# Nanobody mutants against a bacterial cupin type-2 domain-containing protein

Target, a bacterial cupin type-2 domain-containing protein: MNKYLKNSQTFESSCIPKTVNASIAVLSPKKDKDFIVRKVTLAIDGSMPNHINEIQHQQYVLKGEAKVIVGDEEYHAKAGDFIYIPAGVAHKYDACYGSEYEFLCMITTKEDKISML

Starting nanobody, numbered sequentially along the chain: QVQLVETGGGLVQPGGSLRLSCTASGFFSLNAIENWVRQAPGKGLEWLSSILTLYGDKTYADSVKGRFTISRDNAKNTLYLQMNSLQPDDTAVYFCARSRDRSKPRELAYWGQGTQVTVSS

In silico complex, binder last:
């Protein structure tokens, strides 16, 4: 087992509450006190409904495509895209283009209150 | 605001089992450490077990290790405590409690109202 390098597929995924076929795996060490990197996967036709996070989220798309709405802006996101979601800005995702949609989601360790809209 | 609600307490004979549940309403967080804590009559709070949300790592107090199991259903956002081999000394009010975030694991910021567990013949 590698002390510092681990393949992201070896991490356990958990269902994300209140979503359709979305899962999350935490990649950061549990003892890290500064920030958390997570891998989020939406299966084909999976979605995350409109919601607000109390802290900012920064995201990098690893594979696939999705319709992503941030505030009142709609995007066709695809692998290689970077998405900045300011704190308190509503957003939603829909993997509606015939593929999975997978991204890194990077946040601080501060409390992130999640409110569904 | 978040509200934590424990259920599943009751009266049980020695050697019996109970499963406690803790549900949340309001906002939720995926960065928390969730805990079970109890208070026996006339005594202070006793920490029993913790689970690190999303990581799934579990820790237990020596007094309950091997008899109690903490678990979590992430899809239902529900925390559980399976209590086996209950004895009269396990009689207490049982609370679920949650840290604000994992950067402050010892600060239990959110508490349920508690559920009574009574173990007697």
């Amino acid at each position: 087992m590698n002390k510092y390098l681990k393949n992201s597929q070896t991490f356990e995924s958990s269902c994300i509450p209140k979503t359709v076929n979305a899962s999350i795996a935490v990649l950061s060490p549990k003892k890290d006190k500064d920030f958390i990197v997570r891998k989020v996967t939406l299966a084909i036709d999976g979605s995350m409904p409109n919601h607000i996070n109390e802290i900012q989220h920064q995201q990098y798309v690893l594979k696939g495509e999705a319709k992503v709405i941030v505030g009142d802006e709609e995007y066709h996101a695809k692998a290689g895209d970077f998405i900045y979601i300011p704190a308190g800005v509503a957003h939603k995702y829909d993997a509606c283009y015939g593929s999975e949609y997978e991204f890194l989601c990077m946040i601080t360790t501060k409390e992130d209150k999640i409110s569904m809209l | 605001q978040v509200q934590l609600v424990e259920t599943g307490g009751g009266l049980v004979q020695p050697g019996g089992s109970l499963r406690l549940s803790c549900t949340a309403s309001g906002f939720f967080s995926l960065n928390a450490i969730e805990n079970w804590v109890r208070q026996a009559p006339g005594k202070g709070l006793e920490w029993l077990s913790s689970i690190l949300t999303l990581y799934g790592d579990k820790t237990y107090a020596d007094s309950v290790k091997g008899r109690f199991t903490i678990s979590r259903d992430n899809a239902k956002n529900t925390l559980y405590l399976q209590m086996n081999s209950l004895q009269p000394d396990d009689t207490a009010v049982y609370f679920c409690a949650r840290s604000r975030d994992r950067s402050k694991p010892r600060e239990l910021a959110y508490w349920g109202q508690g559920t009574q567990v009574t173990v007697s013949s």

All structures and binding outcomes here are predictions, with no experimental measurements behind them.

## CDR2 and the center of CDR1

The Y55L mutation is predicted to help binding, and this mutant becomes the running best. In the binder's CDR2, Y55 lies against target V26, P29 and K30 and hydrogen-bonds to the backbone of target S28. Leucine keeps only the V26 and K30 contacts. In CDR3, S103 gains a contact with target K33 while R102 loses one with K30. A smaller aliphatic side chain may fit this surface more easily, but the contacts alone do not explain the gain.

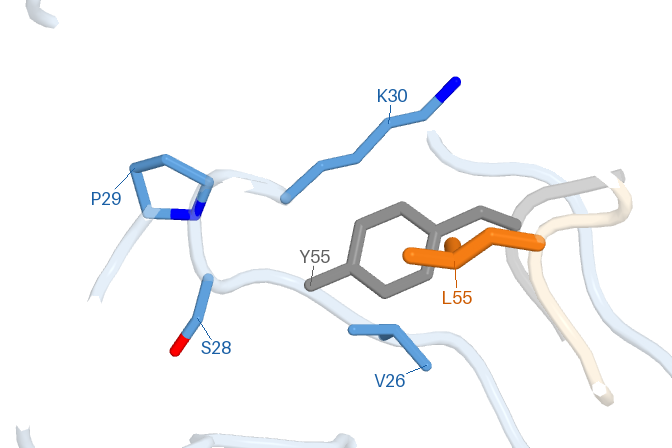
Y55L beside target V26, S28, P29 and K30, with the old side chain in gray, the new one in orange and target residues in blue. Each close-up shows one of several predicted models, with close polar atoms joined by dashes; the description keeps to bonds found in a majority of the models.

By the model's reckoning, the I33T+L54G+L55Y+K104N mutant is a weaker binder than the running best. Binder positions 33 and 104 make no lasting target contact before or after. Glycine at 54 gives up the leucine's contact with target I24 and only grazes E12 and V26, while Y55 adds hydrogen bonds to the target backbone from S28 to K30. Binder S29 and N31 also lose contacts around target E111, although R100 and Y110 gain some there. No single mutation can be assigned the loss.

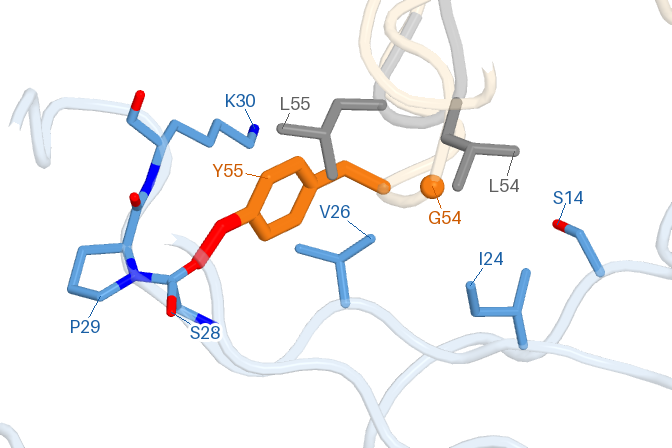
L55Y and L54G near target S14, I24, V26, S28, P29 and K30.

The S29R mutant is dropped, as it is predicted to bind the target far worse. S29, in CDR1, sits against target E111 and hydrogen-bonds to the backbone of D112. With arginine, the nanobody cannot be placed reliably on the target. A serine this close to the target's main chain probably leaves no room for a long side chain, even one whose charge complements the nearby acids.

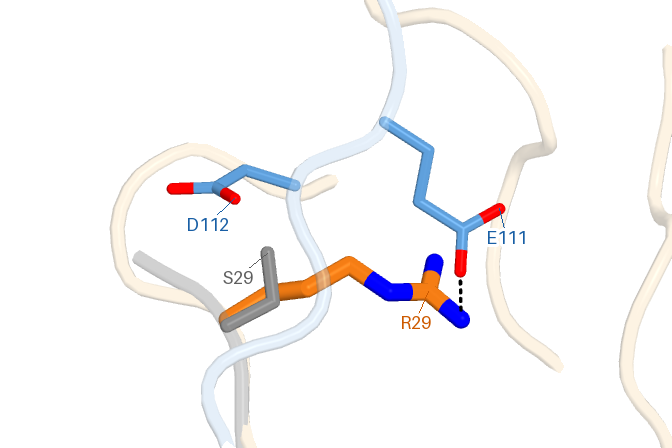
S29R beside target E111 and D112.

The modeled interaction made by the L52D mutant loses strength against the running best. Neither residue at this CDR2 position holds a contact with the target, but nearby binder L54 shifts from target I24 to I36. The effect may therefore be indirect, with the new charge altering how the loop sits.

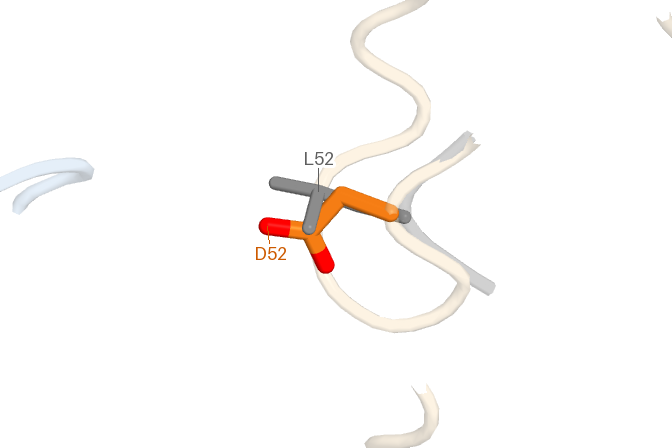
L52D, with no target residue close enough to be drawn.

What A32R produces is far weaker predicted binding. The methyl group of binder A32 rests against target E111, and the arginine mutant yields no dependable bound structure. As at position 29, space seems to matter more than the chance of a salt bridge.

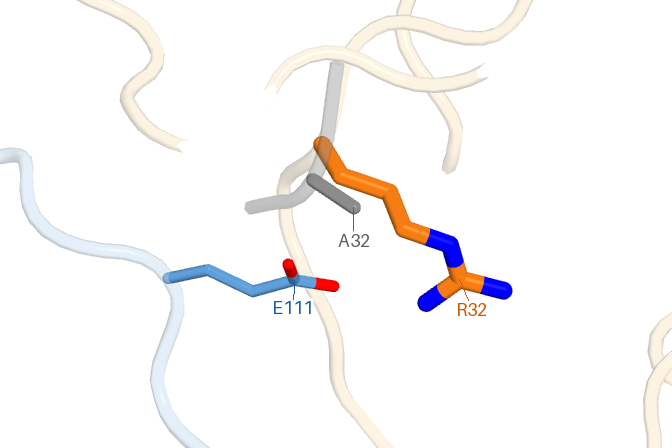
A32R beside target E111.

When L30V is modeled, the complex with the target is greatly destabilized. Binder L30 makes a hydrophobic contact with target I114, whereas the valine mutant has no well-defined binding mode. Valine is also nonpolar, but it is shorter and branches next to the backbone, so it may fall short of I114 or distort CDR1.

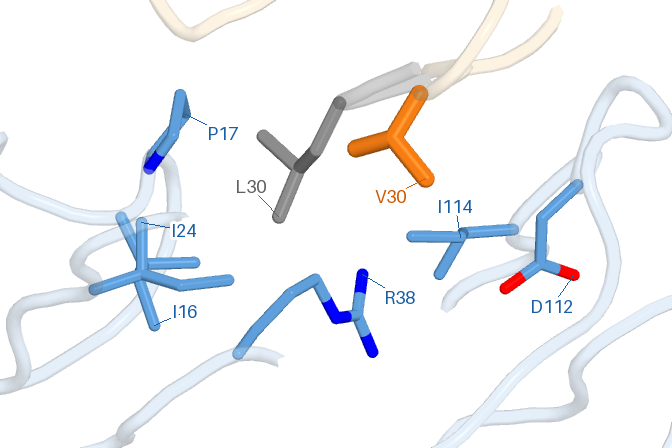
L30V among target I16, P17, I24, R38, D112 and I114.

The L54V mutation hurts predicted binding. Both leucine and valine at this CDR2 position touch target I24, so the contacts do not account for the difference. Leucine's extra reach may cover the nonpolar strand surface better, which would also fit the weaker mutant containing L54G.

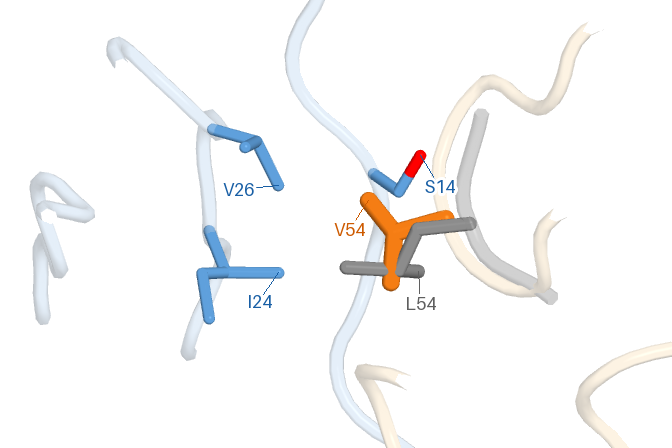
L54V near target S14, I24 and V26.

## Along target T109 to S115 and around target K30

By the model's reckoning, the D101E mutant is a much weaker binder than the running best, which still carries only Y55L. In CDR3, D101 hydrogen-bonds to target T109 and lies against T109 and K110. Glutamate preserves the charge, yet no convincing complex emerges. Its additional methylene probably pushes the carboxylate past the position that the hydrogen bond requires.

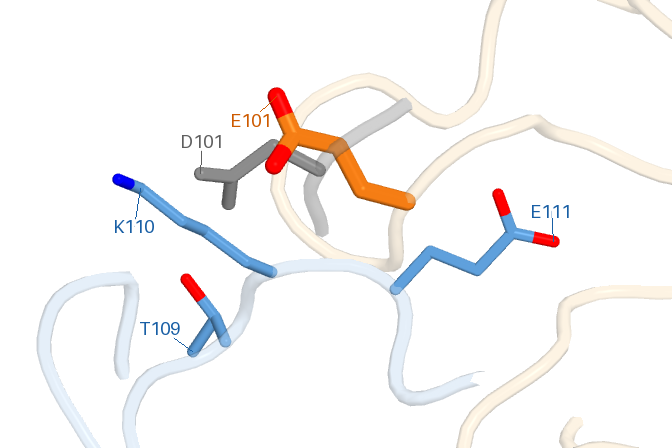
D101E beside target T109, K110 and E111.

The F27T mutant is set aside, since it is expected to bind the target worse. In CDR1, F27 rests on target K113, while threonine touches K113, I114 and S115. Having more neighbors does not ensure a better fit: the short, branched threonine may cover the lysine's aliphatic stem less well than the ring does.

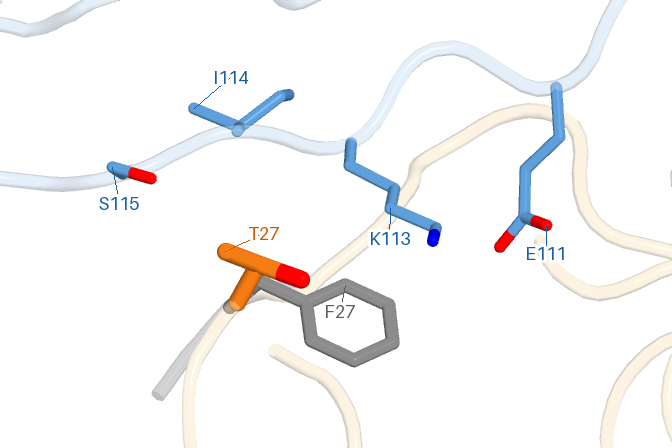
F27T near target E111, K113, I114 and S115.

The computed interaction made by the S29H mutant loses much of its strength against the running best. Serine's contact with target E111 and hydrogen bond to the D112 backbone give way to a complex too uncertain to interpret. Histidine and arginine differ in shape and usual charge, so their shared bulk is the likelier cause at binder position 29.

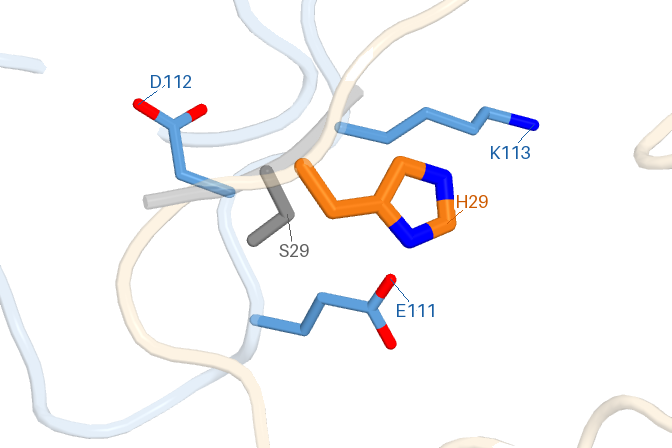
S29H beside target E111, D112 and K113.

What D57P produces in the model is far weaker binding. D57, in CDR2, lies against target K30 and forms a salt bridge with it, and the proline mutant finds no reliable position on the target. Proline both removes the negative charge and restricts the backbone, and either effect could be responsible.

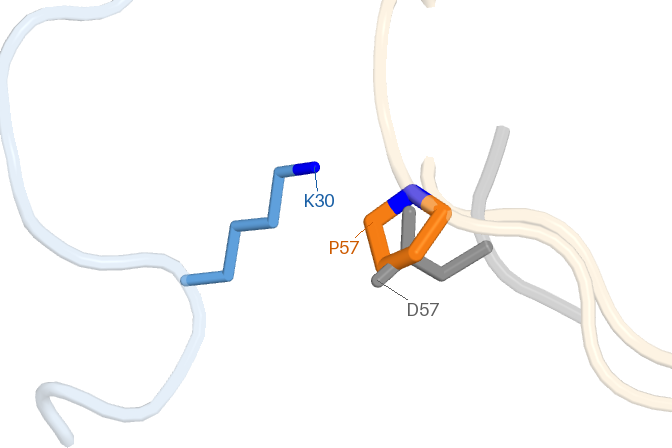
D57P beside target K30.

When F27Q is modeled, the stability of the complex is essentially unaffected, and the running best keeps F27. Glutamine retains the contact with target K113, touches I114 and hydrogen-bonds to target E54 and S115. Binder L30 also reaches target P17, and binder R102 bonds to the K30 backbone. These additions may offset the loss of the ring, with glutamine making hydrogen bonds that the shorter threonine does not.

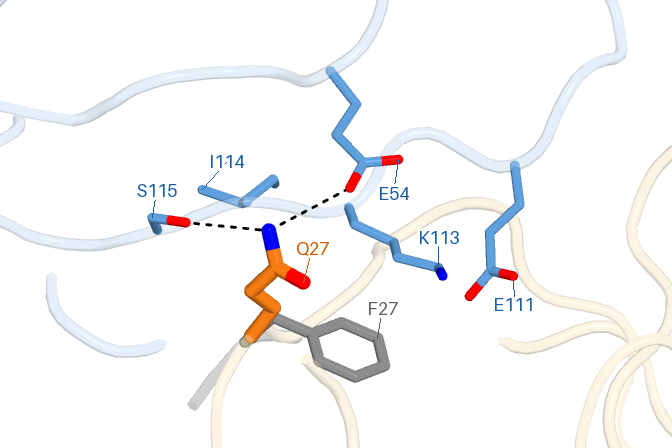
F27Q near target E54, E111, K113, I114 and S115.

## Around target V26 to D34

The S103R mutation helps predicted binding, making Y55L+S103R the running best. In CDR3, serine touches target K33, whereas arginine lies against D34, forms a salt bridge with it and hydrogen-bonds to its backbone. Binder Q3 and R102 gain hydrogen bonds to target K113 and the K30 backbone, respectively, while binder L54 leaves target I24. Pairing a long cationic side chain with an acidic loop residue is the most plausible source of the gain.

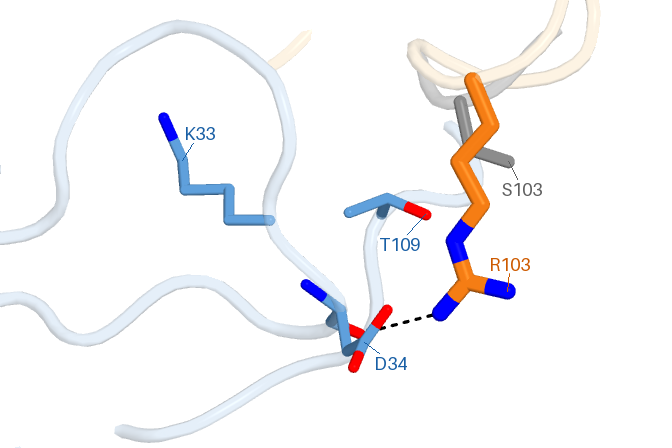
S103R near target K33, D34 and T109.

By the model's reckoning, the L55Y mutant is a weaker binder than this running best. Tyrosine regains its contact with target P29 and its hydrogen bond to the S28 backbone, and binder L54 picks up target I24 and V26. Leucine is thus preferred both with and without R103, despite making fewer contacts. The cost of accommodating a larger, partly polar side chain is one possible reason.

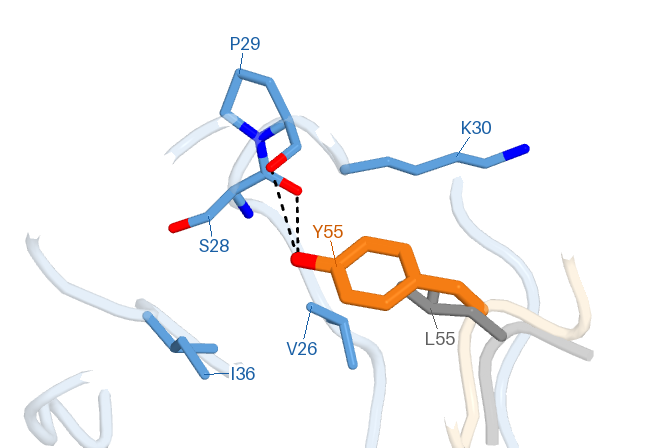
L55Y beside target V26, S28, P29, K30 and I36.

## CDR1 contacts and the flanks of CDR2 and CDR3

The N31G mutant is dropped, with far worse predicted binding. Binder N31 touches target I107 and E111 and hydrogen-bonds to the backbones of K110 and D112. Glycine holds no contact with the target. Other contacts rearrange, with binder R102 and R103 engaging target T109 and binder L55 leaving V26. The asparagine amide probably pins CDR1 to the target loop, and glycine may also make CDR1 more flexible.

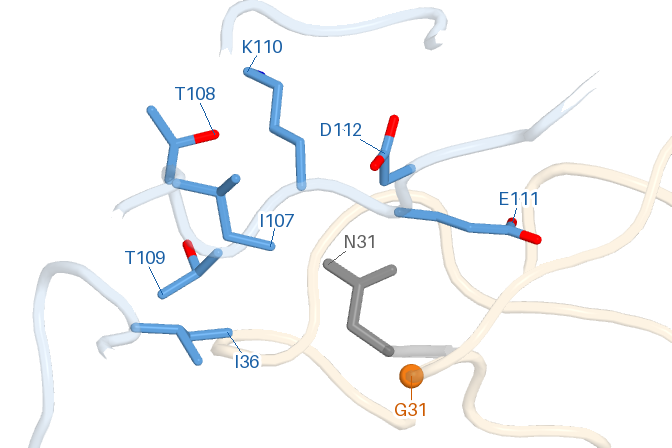
N31G near target I36 and the stretch from I107 to D112.

The modeled interaction made by the L52D+L55Y+K58I+S99P mutant gains strength over the running best, and all four mutations are carried forward. Binder D52 and I58 make no persistent target contact, and P99, like the serine before it, only brushes target E111. Y55 keeps the contacts with target V26 and K30, adds P29, and hydrogen-bonds to the S28 and P29 backbones. Binder L54 gains target V26 and I36, and binder L30 gains P17, while some contacts lapse, including that of binder N31 with target I107.

Because L52D and L55Y are each unfavorable as single mutations, the gain presumably comes from K58I, S99P or the combination. Proline might stiffen CDR3, or the CDR2 mutations might together seat the tyrosine better, but no mutant separates these possibilities.

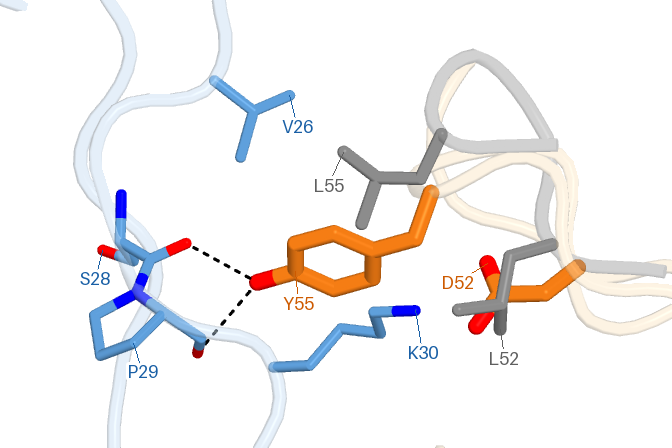
L55Y and L52D, shown with target V26, S28, P29 and K30.

What F28D produces is far weaker computed binding. In CDR1, F28 nestles among target P17, K18, I114 and M116, and its backbone hydrogen-bonds to that of I114. The aspartate mutant gives no trustworthy bound arrangement. A small charged group is probably a poor substitute for an aromatic ring on this largely nonpolar patch, even with K18 nearby.

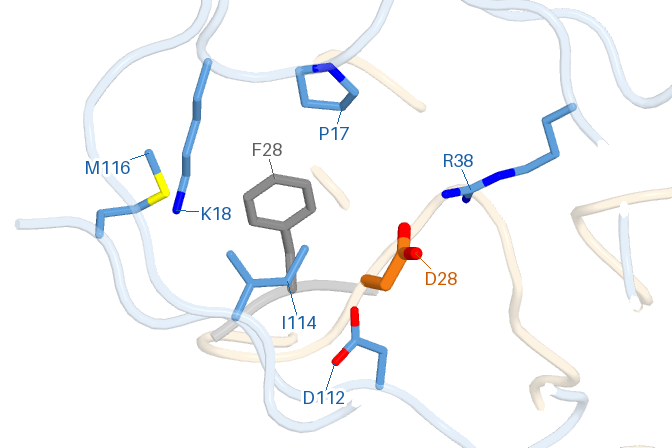
F28D among target P17, K18, R38, D112, I114 and M116.

## The interface as a whole

The best design overall differs from the start by L52D+K58I+S99P+S103R, with position 55 back at tyrosine. It is predicted to bind far better than the starting nanobody.

Its sequence is: QVQLVETGGGLVQPGGSLRLSCTASGFFSLNAIENWVRQAPGKGLEWLSSIDTLYGDITYADSVKGRFTISRDNAKNTLYLQMNSLQPDDTAVYFCARPRDRRKPRELAYWGQGTQVTVSS

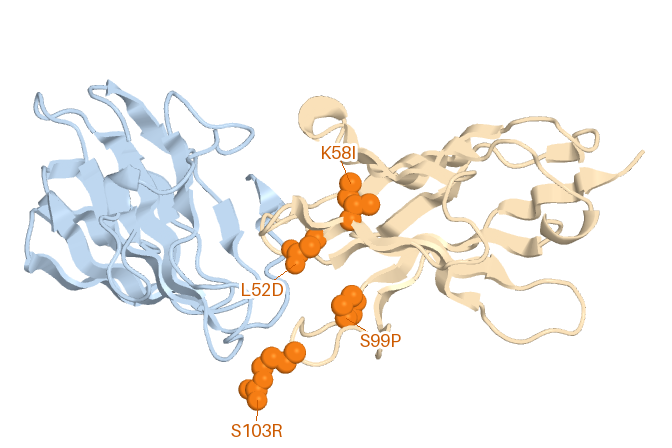
The whole final complex, with the target in pale blue, the binder in pale orange and side chains that differ from the start as orange spheres.

The predictions favor a binder whose CDR1 fits closely along target K110 to M116. This calls for large hydrophobic side chains, F28 and L30, against target P17 and I114, and small ones, S29 and A32, beside target E111. It also calls for the N31 amide to bond to the target backbone. Binder position 27 is more tolerant, with glutamine about equal to phenylalanine and threonine poorer.

In the other loops, the predictions favor precisely placed polar groups: binder D57 against target K30, D101 against T109 and R103 against D34. Leucine is preferred at binder position 54, beside the target's nonpolar strand residues. Position 55 depends on context, as leucine does better in single comparisons while tyrosine appears in the best design alongside D52, I58 and P99.

The changes to avoid in the binder are added bulk at 29 or 32, aspartate at 28, shorter side chains at 30, 31 or 54, proline at 57 and a longer acid at 101.